# Fitting an antibody to a sigma-70 region 2 domain

How does one binding surface accommodate both grease and charge? This site, on an RNA polymerase sigma-70 region 2 domain-containing protein from Bacillaceae, sets helices rich in aromatic and aliphatic side chains beside a loop of alternating charges. A binder has to cover the nonpolar patches while giving partners to any polar groups it takes out of water.

The target sequence: MKINKQQLYDIITAKDQSAFELFYDQYEVFLYQTVRCQVSTTEEAERILEDTLKSLWNDPSLLNTFKESRLSLLLAKIIYSILFNPLEKMS

The starting antibody Fv: VH: QVQLQESGPGLVKPSETLSLTCTVSGFIDDDSEDSWIRQPPGKGLEWIGYIEDGDSTYFHSPLKSRVTISVDTSKNQFSLKLSSVTAADTAVYYCAKEKEEDDEYHPDIADNDYWGQGTLVTVSS VL: DIQMTQSPSSLSASVGDRVTITCRASENVMGFIAWYQQKQGKAPKLLLYAADRLADGVPSRFSGSGSGTDYTLTISSLQPEDFATYFCQHYIFSPFTFGQGTKLEIK

Predicted complex (target, then binder):
Amino acid sequence: MKINKQQLYDIITAKDQSAFELFYDQYEVFLYQTVRCQVSTTEEAERILEDTLKSLWNDPSLLNTFKESRLSLLLAKIIYSILFNPLEKMS
Amino acid sequence: QVQLQESGPGLVKPSETLSLTCTVSGFIDDDSEDSWIRQPPGKGLEWIGYIEDGDSTYFHSPLKSRVTISVDTSKNQFSLKLSSVTAADTAVYYCAKEKEEDDEYHPDIADNDYWGQGTLVTVSS
Amino acid sequence: DIQMTQSPSSLSASVGDRVTITCRASENVMGFIAWYQQKQGKAPKLLLYAADRLADGVPSRFSGSGSGTDYTLTISSLQPEDFATYFCQHYIFSPFTFGQGTKLEIK
Repeated sequence: MKINKQQLYDIITAKDQSAFELFYDQYEVFLYQTVRCQVSTTEEAERILEDTLKSLWNDPSLLNTFKESRLSLLLAKIIYSILFNPLEKMS
Repeated sequence: QVQLQESGPGLVKPSETLSLTCTVSGFIDDDSEDSWIRQPPGKGLEWIGYIEDGDSTYFHSPLKSRVTISVDTSKNQFSLKLSSVTAADTAVYYCAKEKEEDDEYHPDIADNDYWGQGTLVTVSS
Repeated sequence: DIQMTQSPSSLSASVGDRVTITCRASENVMGFIAWYQQKQGKAPKLLLYAADRLADGVPSRFSGSGSGTDYTLTISSLQPEDFATYFCQHYIFSPFTFGQGTKLEIK
């Protein structure tokens, strides 16, 4: 079952570690490729991915940073903001 | 199989409101985007805006103040209204819908893969 | 808004040729690029998404590549049915703008 934005928000809010690991397993390849294409080393990509996942776990309100219902694209926008700190026109 | 069909008046007077409806037949996905795109005769494609989940609307900035996109799920329809039209709004108007892809690299993203055949709207001089 | 610039605006080629069309974004679009084929009088048809993923039913002679701001559509061996206008589009941040198009004509 593919985890969507609302399900991920509920998983994090409930601190459901097993379900969060399922989310990671479903999205790991996408998230890694998204970060890896933006940085020069594997080590930097892994660190940014880890920091992003920690931030989501600690603050599920990050899922409301952008008006985007598609979880893959929302996560890409969050990664973009971490990498480049873009302006308020994030939609 | 999803099919989309645009309908509405082919001729609109300047300063009035252009109003189009897209009827969707086949599979309906509440999570998918419903988009409008236009193409002035002999020119390229211009993205107008989209709506998802019936409550979020995103518009191309120059058109934002004139565009309303809405959904009627009971009729499997979504609509475009463009107010205060001028000759510059003459175009073929397309509705489009996202196809959800089960892709390991993009598990819930596809771009517009279902398009209507388009309808020409002319704004009379 | 992110602007998409295609090159060339038009191209003449023969059946069997290898054809390359480029698309440059004004900002990093992180590989969220789609390519469309539009034949005269018809709606656009999705060819590629995510820069290099083929849409269902698209022949393998179509391929995509690129990252950051620079993206490329390649047709490895041009067929008669490939003469059309091609558009790129980004879909990272709205508005999801299109390139101005590249018209591919028979030589």

Every structure and outcome here comes from computation, with no affinity measured. Each mutant is built on the running best and compared with it. Numbering is sequential along each chain, and antibody residues are marked heavy or light.

## 1. What does light I92V/F93M do?

Prediction: This CDR-L3 pair is strongly deleterious. In the starting design, light I92 only grazes the target, while light F93 rests against target K77, Y80 and M90. The mutant cannot be placed reliably. Trading a rigid ring for flexible methionine may cost that fit, though the shorter valine could also contribute.

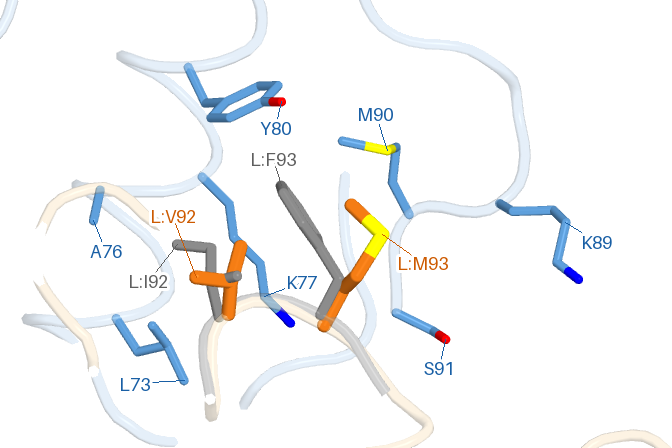
Light I92V/F93M laid onto the earlier pose near target K77, Y80 and M90, with old side chains gray, new ones orange and target residues blue. In every panel, a dashed line is a polar contact in that particular model; the text follows the consensus of the predictions, so the two can differ.

## 2. How does light F32I/I92Q fare?

Prediction: The effect is severely deleterious, and no convincing pose emerges. Light F32 in CDR-L1 covers target F30, L73 and A76, a nonpolar patch well suited to a broad ring. Isoleucine probably covers less of it, while glutamine brings a polar amide to its edge.

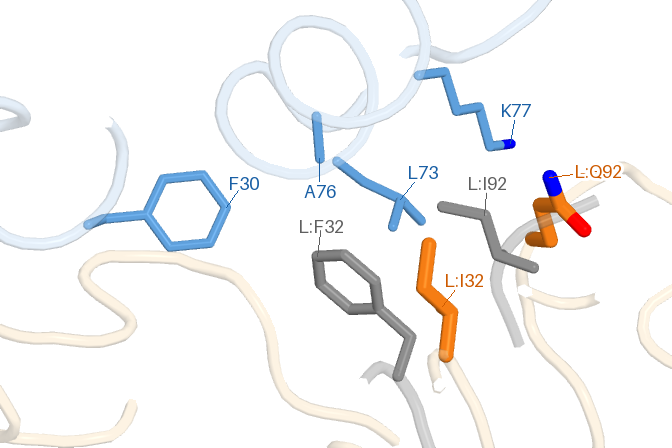
Light F32I/I92Q with target F30, L73, A76 and K77.

## 3. What about heavy D102E with light I92V?

Prediction: The combination is deleterious and leaves the pose uncertain. Heavy D102 in CDR-H3 merely brushes target K2, and light I92 sits loosely by target L73, A76 and K77. Both mutations are conservative, and such faint contacts do not explain the loss.

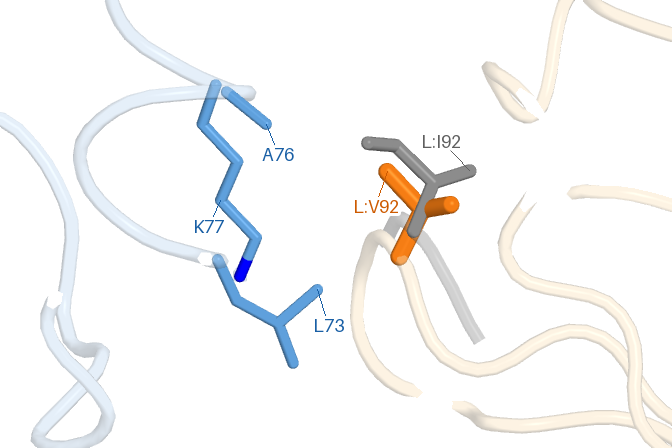
Light I92V beside target L73, A76 and K77.

## 4. What follows from heavy E33Y/D108T?

Prediction: The pair is neutral, so the starting design stays. In CDR-H1, heavy E33 gives up a salt bridge to target R70, but the tyrosine lies against that arginine and hydrogen bonds to target E68. In CDR-H3, threonine loses the hydrogen bonds heavy D108 makes to target S72 and the L71 backbone. A gain and a loss may be cancelling.

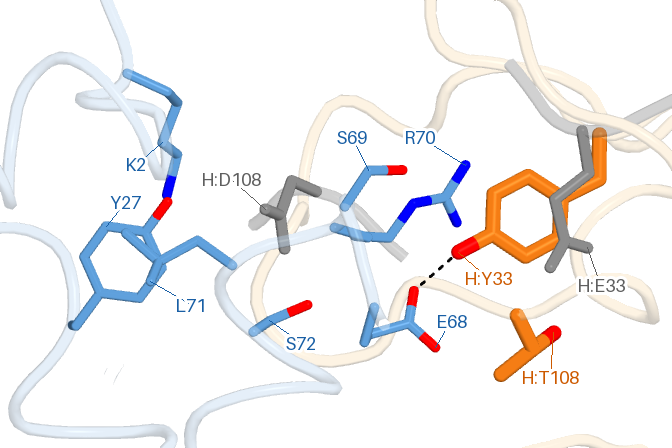
Heavy E33Y/D108T around target E68, R70, L71 and S72.

## 5. How does heavy E52Y with light I92L compare?

Prediction: This mutant is beneficial and becomes the running best. Heavy E52 in CDR-H2 hydrogen bonds to target S69 but sits near the like charge of target E68. Tyrosine sheds both the bonds and the repulsion while still touching the serine.

Light L92 now reaches target Y80, which also gains a hydrogen bond from light E27. Charge relief or better nonpolar contact could account for the improvement.

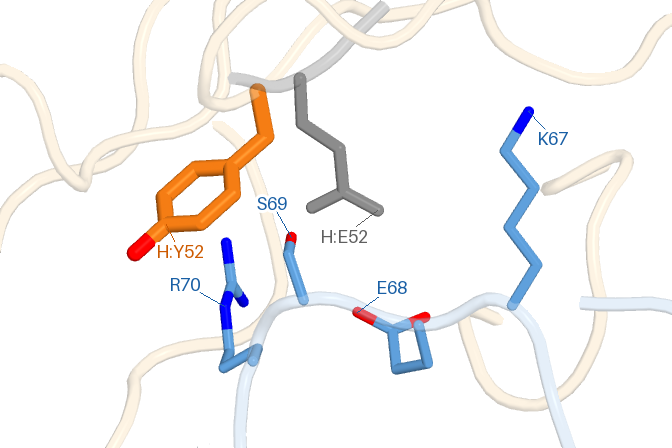
Heavy E52Y beside target K67, E68, S69 and R70.

## 6. What happens with heavy Y58R and light S94Q?

Prediction: The outcome is deleterious. Heavy Y58 in CDR-H2 leans on target K67 and S91, whereas arginine finds no lasting partner, perhaps because a positive charge suits a lysine neighbor poorly. Light residue 94 in CDR-L3 stays peripheral. The pose shifts, separating heavy P107 from target K2 and breaking the hydrogen bond between light N28 and target Q38.

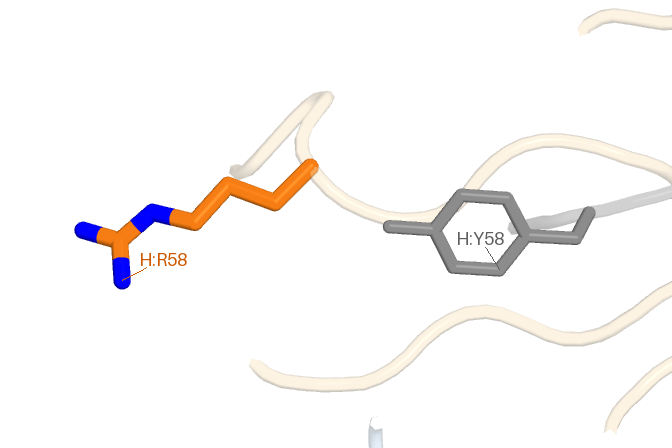
Heavy Y58R, with the old binder laid onto the new pose and no target residue near enough to draw.

## 7. Where does heavy P107R with light N28E lead?

Prediction: These mutations are strongly deleterious. Heavy P107 in CDR-H3 nestles among target K2, Y27 and F30, while arginine retains only a glancing contact with the lysine. A compact, uncharged ring seems the better match here. In CDR-L1, light E28 touches target Y80 and F84 but loses the asparagine's hydrogen bond to target Q38. A new salt bridge from heavy D108 to target K2 does not make up the difference.

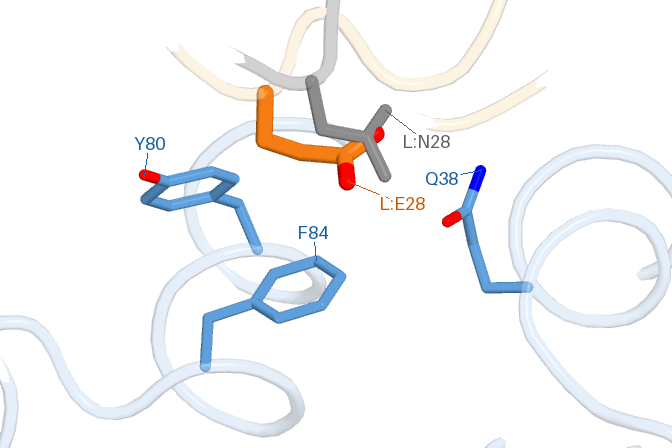
Light N28E with target Q38, Y80 and F84.

## 8. What does heavy D108L with light Y91L/F93L/S94T do?

Prediction: The set is highly deleterious, with no dependable pose. Leucine cannot reproduce the side-chain hydrogen bonding of heavy D108 around target S72. In CDR-L3, light Y91 and S94 have only marginal contacts to lose, but light F93 fits among target F66, K77, Y80 and K89. The damage cannot be assigned to one mutation.

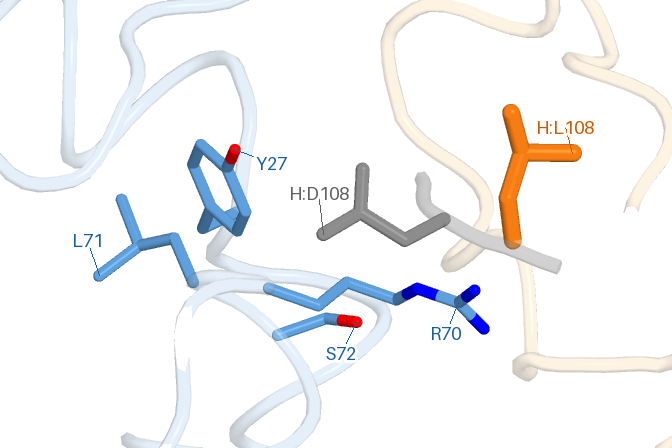
Heavy D108L laid onto the earlier pose near target Y27, R70, L71 and S72.

## 9. How about heavy Y58T with light F93W?

Prediction: This pair is strongly deleterious, and the complex has no trustworthy arrangement. Threonine is probably too short to replace heavy Y58 against target K67. Tryptophan keeps light 93 aromatic, but its larger ring may not fit between target K77, Y80 and their neighbors.

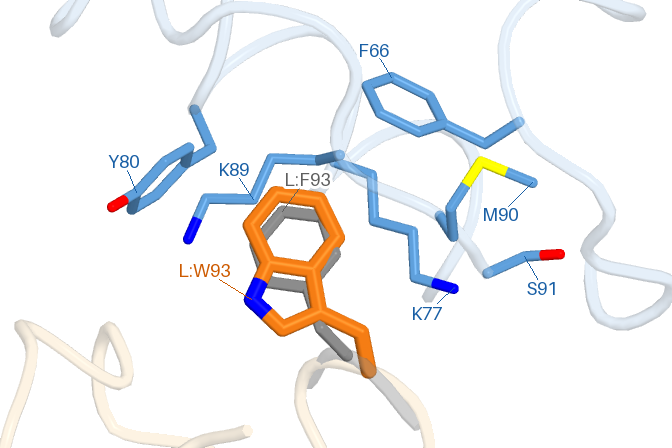
Light F93W laid onto the earlier pose among target F66, K77, Y80 and K89.

## 10. What comes of heavy D103W/D108Y with light E27M/M30I?

Prediction: On balance the mutant is deleterious, and its pose moves. Heavy W103 in CDR-H3 gains contact with target K2 and Y27, but heavy Y108 loses the hydrogen bonds to target L71 and S72.

In CDR-L1, light M27 forfeits a hydrogen bond to target Y80 and a salt bridge to target K89. Light I30 only skims the surface where methionine spans target Q38 and Y80. Added hydrophobicity apparently cannot repay these specific losses.

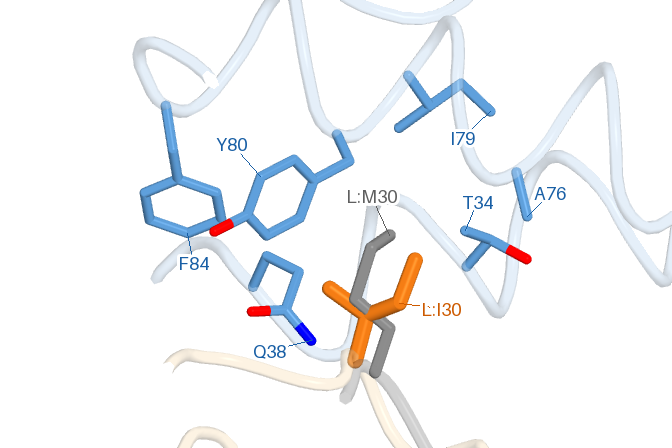
Light M30I near target Q38, Y80 and F84.

## 11. How does heavy I109R with light M30S/Y91M/F93W fare?

Prediction: The result is severely deleterious, leaving no credible pose. Heavy I109 in CDR-H3 lies just within reach of target R70, so arginine could introduce repulsion. Serine lacks the length of light M30, light Y91 loses its ring near target L73, and light F93 is enlarged. Any of these may contribute.

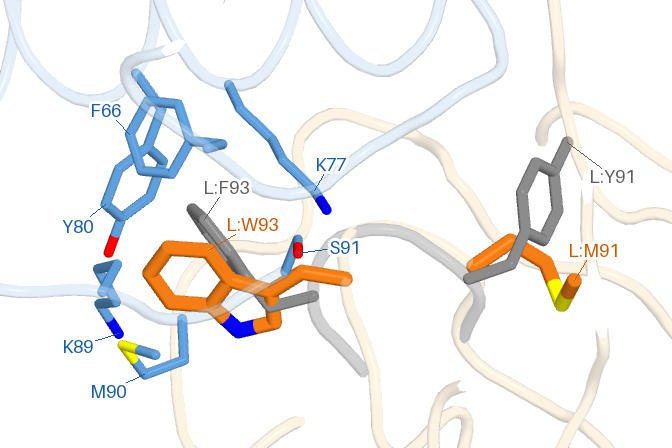
Light Y91M/F93W laid onto the earlier pose near target F66, K77, Y80 and K89.

## 12. What happens with heavy E33Y/Y52E/E104P and light F96H?

Prediction: The combination is beneficial and is carried forward as the running best. Heavy E33 pairs with target R70 but also lies near the negative E68. Tyrosine removes that conflict, resting against the arginine and hydrogen bonding to it, backbone included.

Heavy 52 returns to glutamate, recovering a hydrogen bond to target S69 along with its own proximity to E68. One acid near this loop may be easier to accommodate than two. Heavy P104 in CDR-H3 and light H96 in CDR-L3 make little contact, though they could influence loop shape.

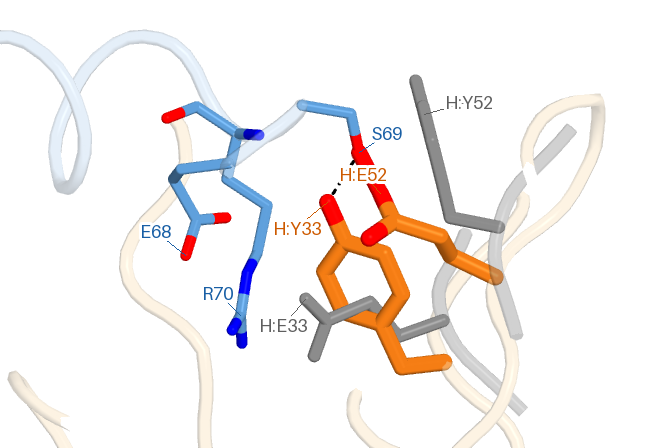
Heavy E33Y/Y52E beside target E68, S69 and R70.

## 13. What does heavy T57Q with light F93I do?

Prediction: It is strongly deleterious, and no reliable pose is found. Heavy T57 in CDR-H2 hardly meets target K67, whereas light F93 sits against target K77, Y80 and M90. Losing that flat ring to a branched side chain is the likelier cause.

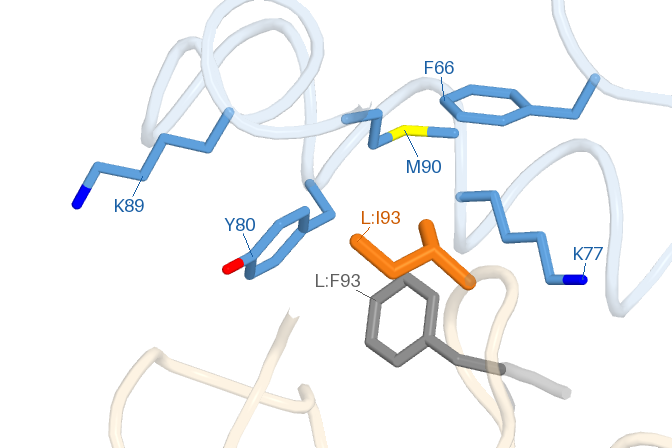
Light F93I with target K77, Y80 and M90.

## 14. How does heavy E101S/A110G compare?

Prediction: This CDR-H3 pair is beneficial and gives a new running best. Heavy 101 hydrogen bonds to target K2 through its backbone, so serine keeps the interaction. Heavy 110 has no persistent contact as either alanine or glycine. The contacts leave the gain unexplained, although less charge in an acidic loop, or more backbone freedom, might help.

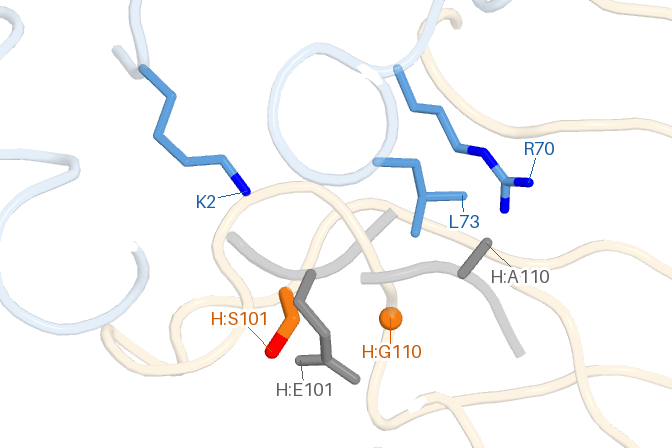
Heavy E101S/A110G with target K2, R70 and L73.

## 15. What follows from heavy Y50L/Y105A?

Prediction: The change is neutral and is not kept. Heavy Y50 in CDR-H2 only brushes target E68 and R70, and leucine loses even that. Heavy Y105 in CDR-H3 lies against target V29 and Q33, which alanine scarcely reaches. That contact looks substantial but appears dispensable.

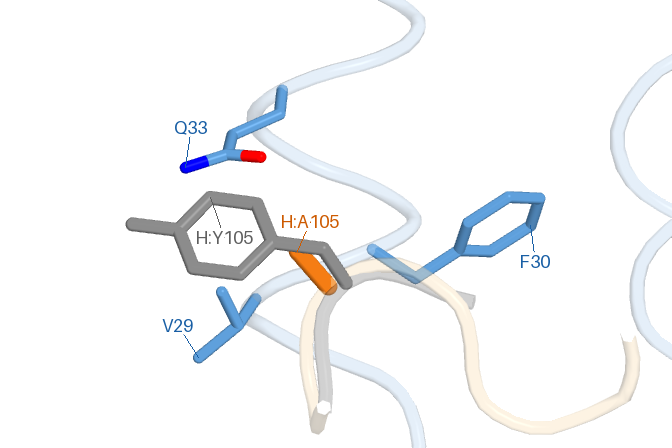
Heavy Y105A near target V29, F30 and Q33.

## 16. What about light F93V/H96I?

Prediction: These CDR-L3 mutations are highly deleterious, with the pose left unresolved. Valine offers much less surface than light F93 presents to target K77 and Y80. Light H96 has only slight contact with target R70, so the missing phenyl ring is the stronger suspect.

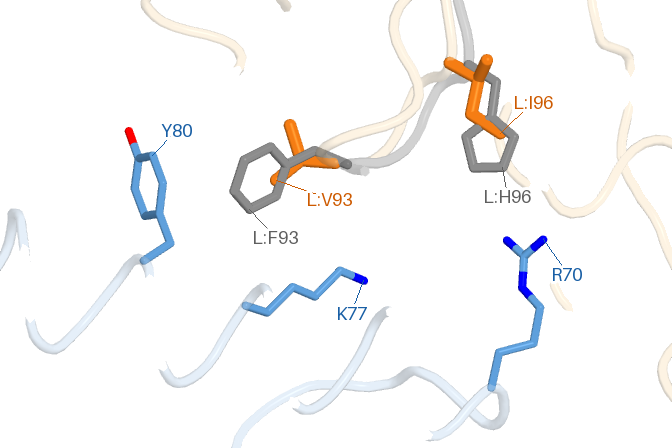
Light F93V/H96I laid onto the earlier pose near target R70, K77 and Y80.

## 17. How does heavy Y58W/I109V fare?

Prediction: The mutant is neutral, and the running best stands. Heavy Y58 touches target K67 and hydrogen bonds to the backbone of K67 and E68, while tryptophan holds no stable contact. Heavy 109, previously just grazing target S72, settles against target R70 and L73 as valine, possibly offsetting the loss.

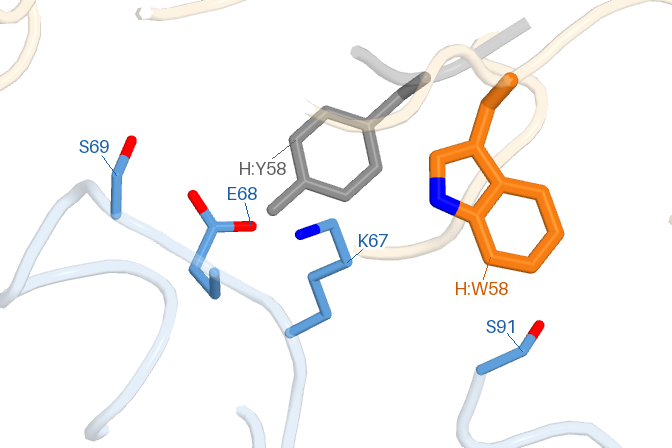
Heavy Y58W near target K67, E68, S69 and S91.

## What this target wants

The best design overall is mutant 14, which carries heavy E33Y/E101S/E104P/A110G and light I92L/F96H. It is predicted to be far better than the start, with a confidently modelled interface.

Its sequence: VH: QVQLQESGPGLVKPSETLSLTCTVSGFIDDDSYDSWIRQPPGKGLEWIGYIEDGDSTYFHSPLKSRVTISVDTSKNQFSLKLSSVTAADTAVYYCAKEKESDDPYHPDIGDNDYWGQGTLVTVSS VL: DIQMTQSPSSLSASVGDRVTITCRASENVMGFIAWYQQKQGKAPKLLLYAADRLADGVPSRFSGSGSGTDYTLTISSLQPEDFATYFCQHYLFSPHTFGQGTKLEIK

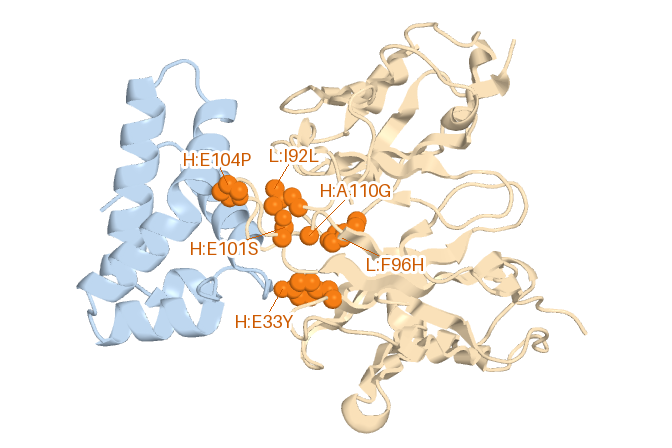
The final complex, with the target pale blue, the binder pale orange and side chains that differ from the start as orange spheres.

On the helices, the predictions favor closely fitted nonpolar side chains. The clearest pattern is phenylalanine at light 93, against target K77 and Y80. Every mutant replacing it, whether with an aliphatic residue or tryptophan, does far worse, although each carries other mutations too. With less evidence, the predictions also favor light F32 over target F30, L73 and A76, heavy P107 by target Y27 and F30, flexible light M30 by target Q38 and Y80, and leucine at light 92.

At the charged loop, they favor heavy Y33 against target R70, alongside heavy E98's salt bridge to it and heavy E52's hydrogen bond to target S69. Heavy 58 does best as an aromatic. Small polar groups complete the interface: light N28 bonds to target Q38 and heavy D108 to the target S72 backbone, though a mutant with threonine at heavy 108 holds level. Heavy Y105 appears to have room for change.

The predictions argue against crowding acids near target E68, placing arginine beside target K2, K67 or R70, and exchanging fitted rings or hydrogen bonds for general hydrophobic bulk.